Student: The target is a gamma-glutamylcyclotransferase family protein from an unclassified Mucilaginibacter, possibly just one domain: MAYLFVYGTLLNDIGHQIVGSIAAKMQLGDHGQTSGALYDLGEYPALVETGNNADTVKGEVYIVTDAQMVFDILDEYEGVNDSPALYSRELKPVTLSGGQVVDCWVYVYQQPIEEHHLKIQGGDYITHRNSNINGI

The starting nanobody, numbered sequentially along its chain, is: QVQLVESGGGLVQAGGSLRLSCAASGSTSGLRAMGWYRQAPGKQRDFLAVILSGGTTKYADSVKGRFTISRDNAKNTAYLQMNSLKVEDTAVYYCAARDTFLADSDYWGQGTQVTVSS

The two are predicted to dock like this:
Amino acid sequence: MAYLFVYGTLLNDIGHQIVGSIAAKMQLGDHGQTSGALYDLGEYPALVETGNNADTVKGEVYIVTDAQMVFDILDEYEGVNDSPALYSRELKPVTLSGGQVVDCWVYVYQQPIEEHHLKIQGGDYITHRNSNINGI
Amino acid sequence: QVQLVESGGGLVQAGGSLRLSCAASGSTSGLRAMGWYRQAPGKQRDFLAVILSGGTTKYADSVKGRFTISRDNAKNTAYLQMNSLKVEDTAVYYCAARDTFLADSDYWGQGTQVTVSS
């Protein structure tokens, strides 16, 4: 049994269908937060390690029952084995809603952040995205 | 902005074959997933197949063995080879694509009509 921390969205149809068979191997367990800086890359979020705990990223913790199958697919999807890698899959401490700390797998962005990429204050991609949809 | 353009649709007799193409253009840094859906009149849009940039595929059970998805990463183009076509395969076929698993939305094409006559 493994844990996956997701700081983006799982709502869209093709994304869910692409991982649809592995979705039966993923169950939402809790909400949580982990260290890192969150950026908006225009179409998807990127968590970047900063080497300090000043910034946090909010997300959801999923329980993964078939880790090899799930991560084999997600690692390909996220370019973990690309050269250079798009993301790396790293084990990070995540603080759950009740205060417990568990080690979760997290996709951490490995490419340079560029000047036009916006830092998401508060590390909450869902709130950031909702503000952009409303045009505020 | 990414744009998806489907081609290769048309009229075909039952038992025949057709190959659809989906070309992606615009500000693509590499689409991690490309796939196909279809929608018949009065029905929900149905998933058919998806392919990841590394070549991993998934198929709906209804088309396994008859349909084959492939892609050319250098051209940002996906293909759907459809064999042994049946009248019930008549639908508008849509290409869809996504940057990463973490993305908040999909790109969709305008669709191409496939009509299978008996």

Tutor: All structures and binding effects here are computed predictions, not measurements.

Student: What happens in the first round, with G54→W and A97→L?

Tutor: The pair is predicted to be very damaging, so the starting design stays. The binder's G54, in CDR2, hydrogen-bonds through its backbone to the target's E76, while A97 in CDR3 only grazes target I14. The variant has no reliable pose. Either larger side chain might crowd its surroundings.

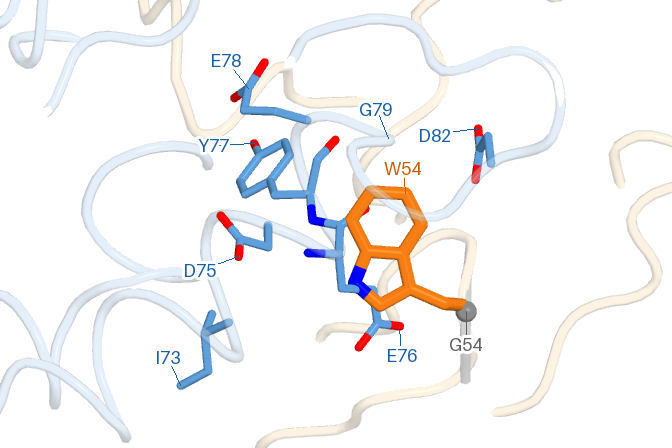
G54→W laid onto the earlier pose near target E76 and Y77, with the old side chain gray, the new one orange and the target blue. Dashes in these pictures mark polar contacts in a single prediction; the description keeps to bonds found in a majority of the models.

Student: What about F101→M and D104→Y, both in CDR3?

Tutor: They come out ahead in the prediction and become the best design so far. M101 keeps phenylalanine's contacts with target L10, V19, L74, Y77 and E78, and adds the target's Y107. A flexible chain may suit this largely hydrophobic pocket. Y104 gives up aspartate's salt bridge to target R129 and hydrogen bonds to E43 and Y125, but still lies against Y125 and R129 and now hydrogen-bonds to N130. Neither replacement can be credited alone.

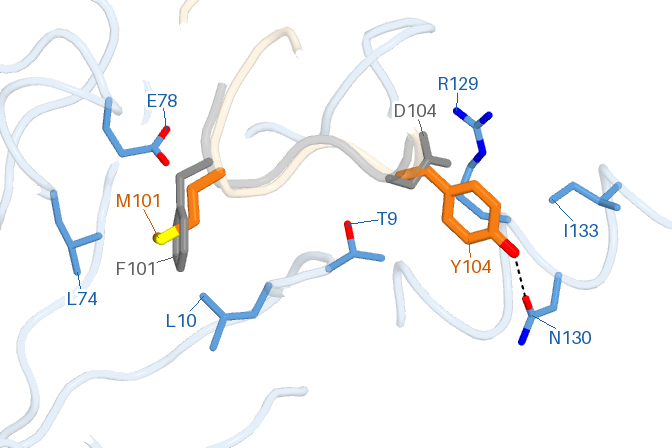
F101→M and D104→Y with target L10, L74, E78, R129 and N130.

Student: And A33→S with M101→F?

Tutor: That ranks far lower and is dropped. In CDR1, S33 hydrogen-bonds to target Y77, where alanine simply rested against it. F101 keeps most of methionine's contacts but loses target V19. These small shifts don't explain so large a fall.

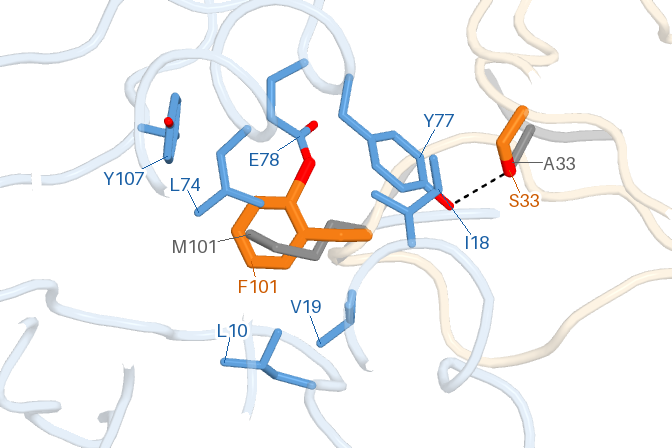
M101→F and A33→S with target L10, V19, L74 and Y77.

Student: How do T100→S and A103→T fare?

Tutor: They are predicted to bind much worse. In the best design so far, CDR3's T100 sits against target Y44, and the backbone of A103 hydrogen-bonds to target T9. No dependable pose emerges afterward. Removing a methyl group at 100 may weaken packing, or branching at 103 may crowd the loop.

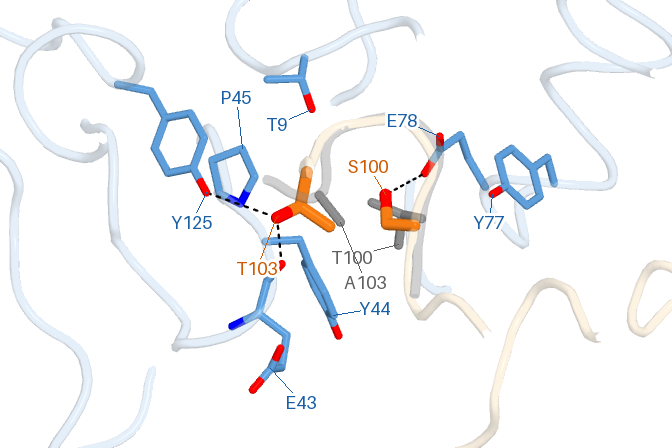
T100→S and A103→T with target T9, E43 and Y44.

Student: What do T56→S and Y107→K do on the binder?

Tutor: The prediction puts them behind, so neither is kept. CDR2's S56 preserves threonine's hydrogen bonds to target E76. CDR3's K107 forms a salt bridge with target E43, which tyrosine hardly reached. However, binder A96 loses target I14 and M101 loses V19, so lost hydrophobic packing may outweigh the new charge pair.

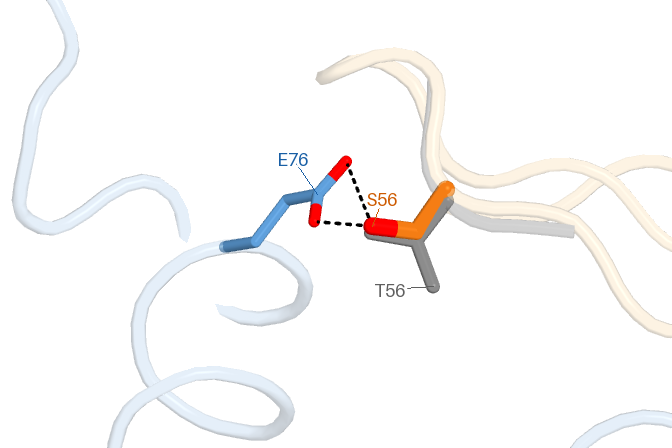
T56→S beside target E76.

Student: Next, G35→R with Y107→E?

Tutor: This is predicted to be very harmful, and the binder's placement becomes uncertain. G35, in CDR1, only brushes target I14, and there may be little room for arginine. Glutamate at binder position 107 could also be repelled by target E43.

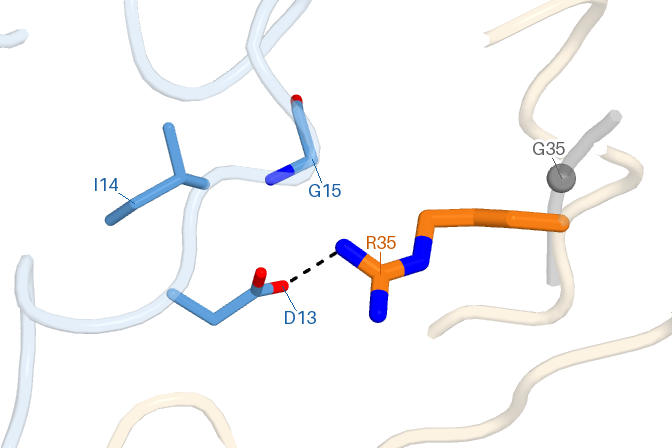
G35→R near target D13, I14 and G15.

Student: What about R32→L and Y104→R?

Tutor: They rank far lower, with no trustworthy pose. CDR1's R32 hydrogen-bonds to the backbone of target E76 and Y77 and forms a salt bridge with D82, which leucine's side chain cannot do. Arginine at 104 would also bring positive charge close to target R129. Either could be responsible.

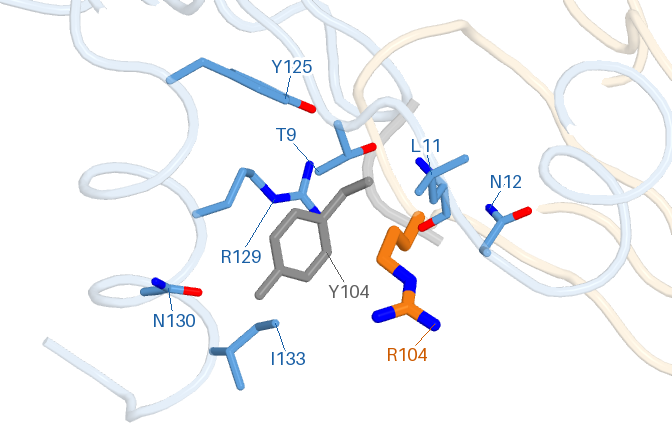
Y104→R laid onto the earlier pose near target Y125, R129 and N130.

Student: And Y104→L with D106→Y?

Tutor: The variant falls far behind in the prediction and has no settled pose, leaving the round two design in place. Leucine cannot reproduce Y104's hydrogen bond to target N130. CDR3's D106 hydrogen-bonds to target N12 and the backbone of D13 and I14, an arrangement a bulky tyrosine probably cannot match.

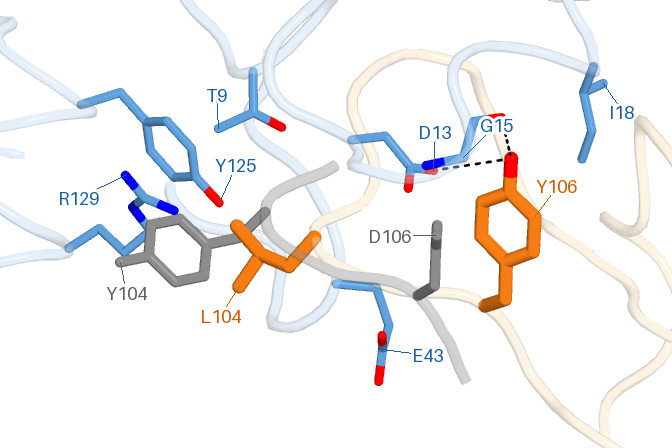
D106→Y and Y104→L with target D13, G15, Y125 and R129.

Student: How does R32→Q with D99→H do?

Tutor: It is predicted to be advantageous and becomes the best design so far. Q32 keeps arginine's hydrogen bonds to the backbone of target E76 and Y77, trades the D82 salt bridge for a hydrogen bond, and reaches L86. In CDR3, H99 lies against target E43 and Y44 as aspartate did, but may help by removing a negative charge beside E43. Binder Q1 and S27 also gain contact with E43, while A96 loses target I14.

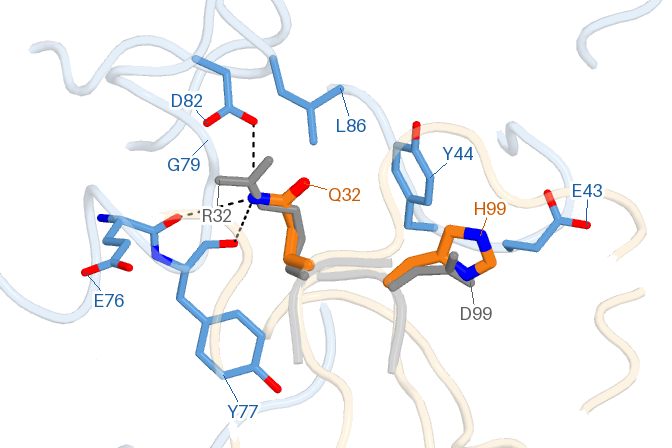
R32→Q and D99→H with target E43, Y44, E76, Y77 and D82.

Student: What follows from G30→R and S105→E?

Tutor: They are predicted to be helpful, and both carry forward in the best design so far. CDR1's G30 scarcely reached target Y44 and L86. Arginine lies against both, forms a salt bridge with D82 and hydrogen-bonds to the backbone of P84. In CDR3, S105 had no lasting contact, whereas glutamate pairs with target R129. Binder Q32 loses L86 and its hydrogen bond to Y77, while L102 gains target E78. Complementary charges plausibly explain the gain, though their shares are unknown.

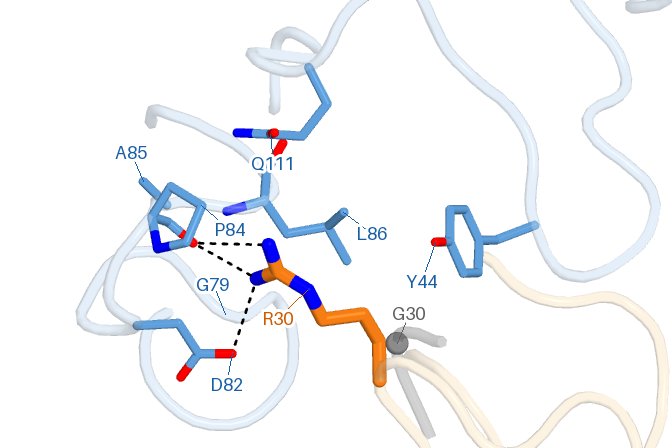
G30→R with target Y44, D82, P84 and L86.

Student: What about G35→P and Y104→M?

Tutor: The pair ranks lower and is set aside. P35 loses glycine's faint contact with target I14. M104 still rests on target Y125 and R129 but lacks tyrosine's hydrogen bond to N130. Binder Y37, L102 and A103 also lose hydrogen bonds, although R98 gains one. Proline may distort its strand, or tyrosine's hydroxyl may be missed.

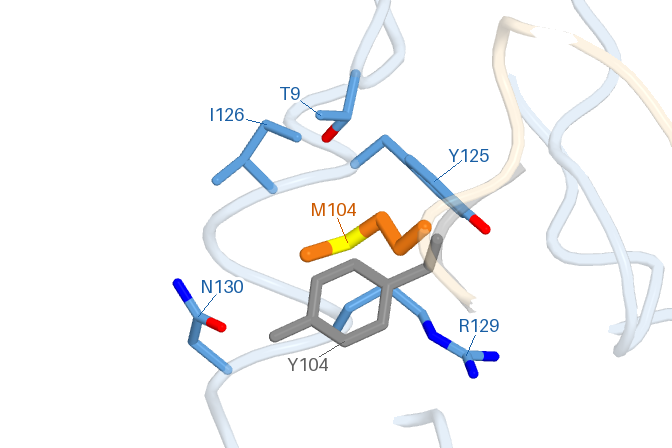
Y104→M with target Y125, R129 and N130.

Student: And S29→G with G35→M?

Tutor: They are predicted to bind worse. In CDR1, G29 gives up serine's light touch on target Y44. M35 reaches further than glycine, contacting target I14 and H16, but framework Y37 loses its hydrogen bond to target D13, and M101 loses the target's Y107 and its packing against E78. Filling the space at 35 may displace other contacts.

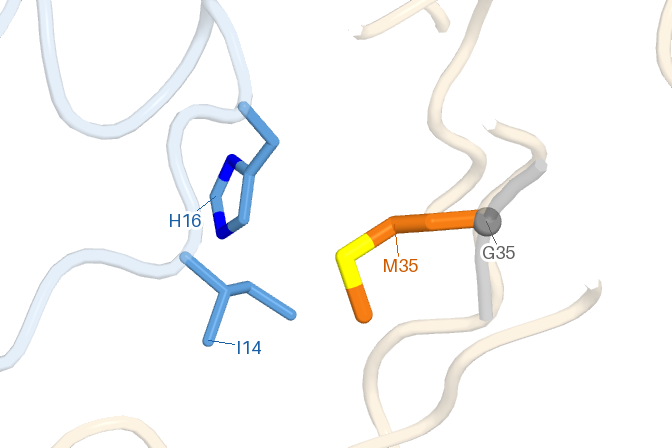
G35→M with target I14 and H16.

Student: How do H99→Y and M101→F compare?

Tutor: They come out far behind in the prediction. Y99 keeps histidine's contacts with target E43 and Y44. F101 gains target V6 and V19 but loses the target's Y107, and binder R30 lets go of P84 and L86. Both rounds restoring phenylalanine fare poorly, which suggests a preference for methionine, though each includes another replacement.

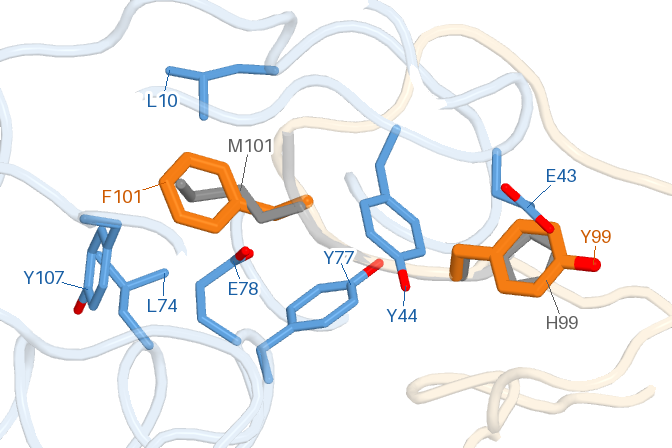
M101→F and H99→Y with target L10, E43, Y44, L74 and Y107.

Student: What about Q32→L with T100→Y?

Tutor: That is predicted to be highly damaging, and no credible pose remains. Leucine again removes the polar side chain that hydrogen-bonds to the backbone of target E76. Tyrosine may also be too large where T100 meets target Y44.

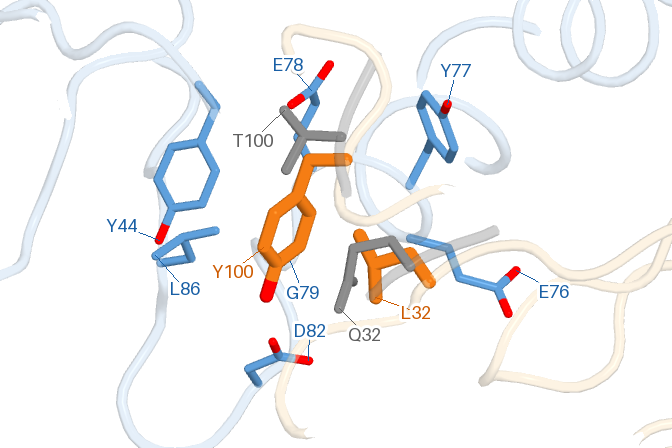
T100→Y and Q32→L with target Y44, E76 and Y77.

Student: And H99→D with Y104→D?

Tutor: Restoring these aspartates ranks far lower. D104 regains its salt bridge to target R129 and hydrogen bonds to E43 and Y125, but loses N130. D99 keeps target Y44 while putting negative charge next to E43. Binder S27 loses E43, and Q32 and L102 lose hydrogen bonds. Repulsion may contribute, and the recovered salt bridge does not rescue the pair.

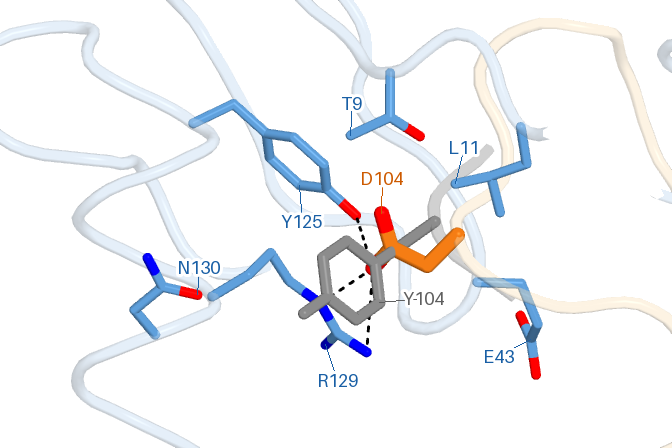
Y104→D with target E43, Y125, R129 and N130.

Student: What do Q32→Y and R98→H give?

Tutor: They are predicted to bind much worse. Y32 keeps target Y77, reaches G79 and L86 and hydrogen-bonds to D82, but loses glutamine's bond to the E76 backbone. CDR3's H98 keeps arginine's contacts with target N12 and I14 and adds hydrogen bonds to N12 and Y77. Binder L102 loses its backbone bond to target E78. The lost bonds may matter, but the contacts don't fully explain the drop.

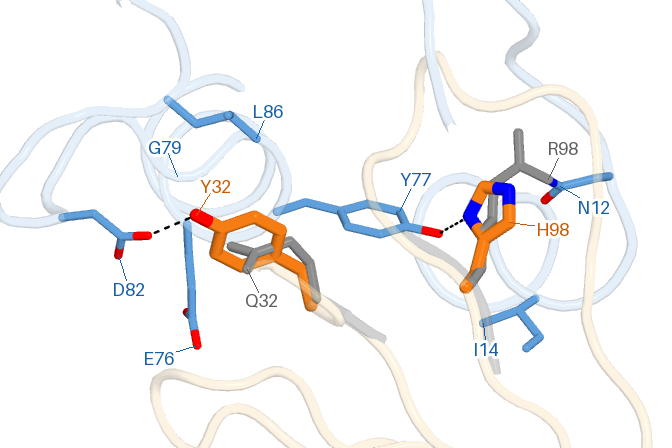
Q32→Y and R98→H with target N12, I14, E76, Y77 and D82.

Student: Which design is best overall?

Tutor: The one from round ten, carrying G30→R, R32→Q, D99→H, F101→M, D104→Y and S105→E. It is predicted to bind far better than the start, and its modelled interface is confident. Its sequence is: QVQLVESGGGLVQAGGSLRLSCAASGSTSRLQAMGWYRQAPGKQRDFLAVILSGGTTKYADSVKGRFTISRDNAKNTAYLQMNSLKVEDTAVYYCAARHTMLAYEDYWGQGTQVTVSS

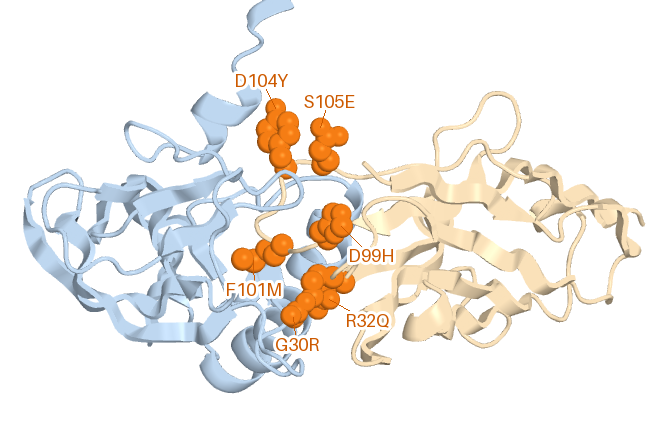
The whole final complex, with the target pale blue, the binder pale orange and the side chains that differ from the start as orange spheres.

Student: So what does this target want from a binder?

Tutor: The predictions favor a hydrophobic CDR3 center, with flexible M101 against target L10, L74 and Y77, and L102 against Y7, P45 and Y87. Around it they favor R30 paired with target D82, E105 paired with R129, and Y104 lying on Y125 and R129 while reaching N130. Position 32 seems to need a slender hydrogen-bond donor for the target's E76 backbone, and position 99 does well with histidine beside E43.

The favored designs also keep binder residues 54 to 56 bonded to target E76, D106 bonded to the D13 and I14 backbone, T100 against Y44, and V50 and L52 against I18.

The predictions argue against replacing G35, adding bulk at 54, 100 or 106, putting leucine or tyrosine at 32, and placing like charges near target E43 or R129. Extra contacts alone do not ensure a higher rank. Since every round pairs two replacements, each single-position preference remains an inference.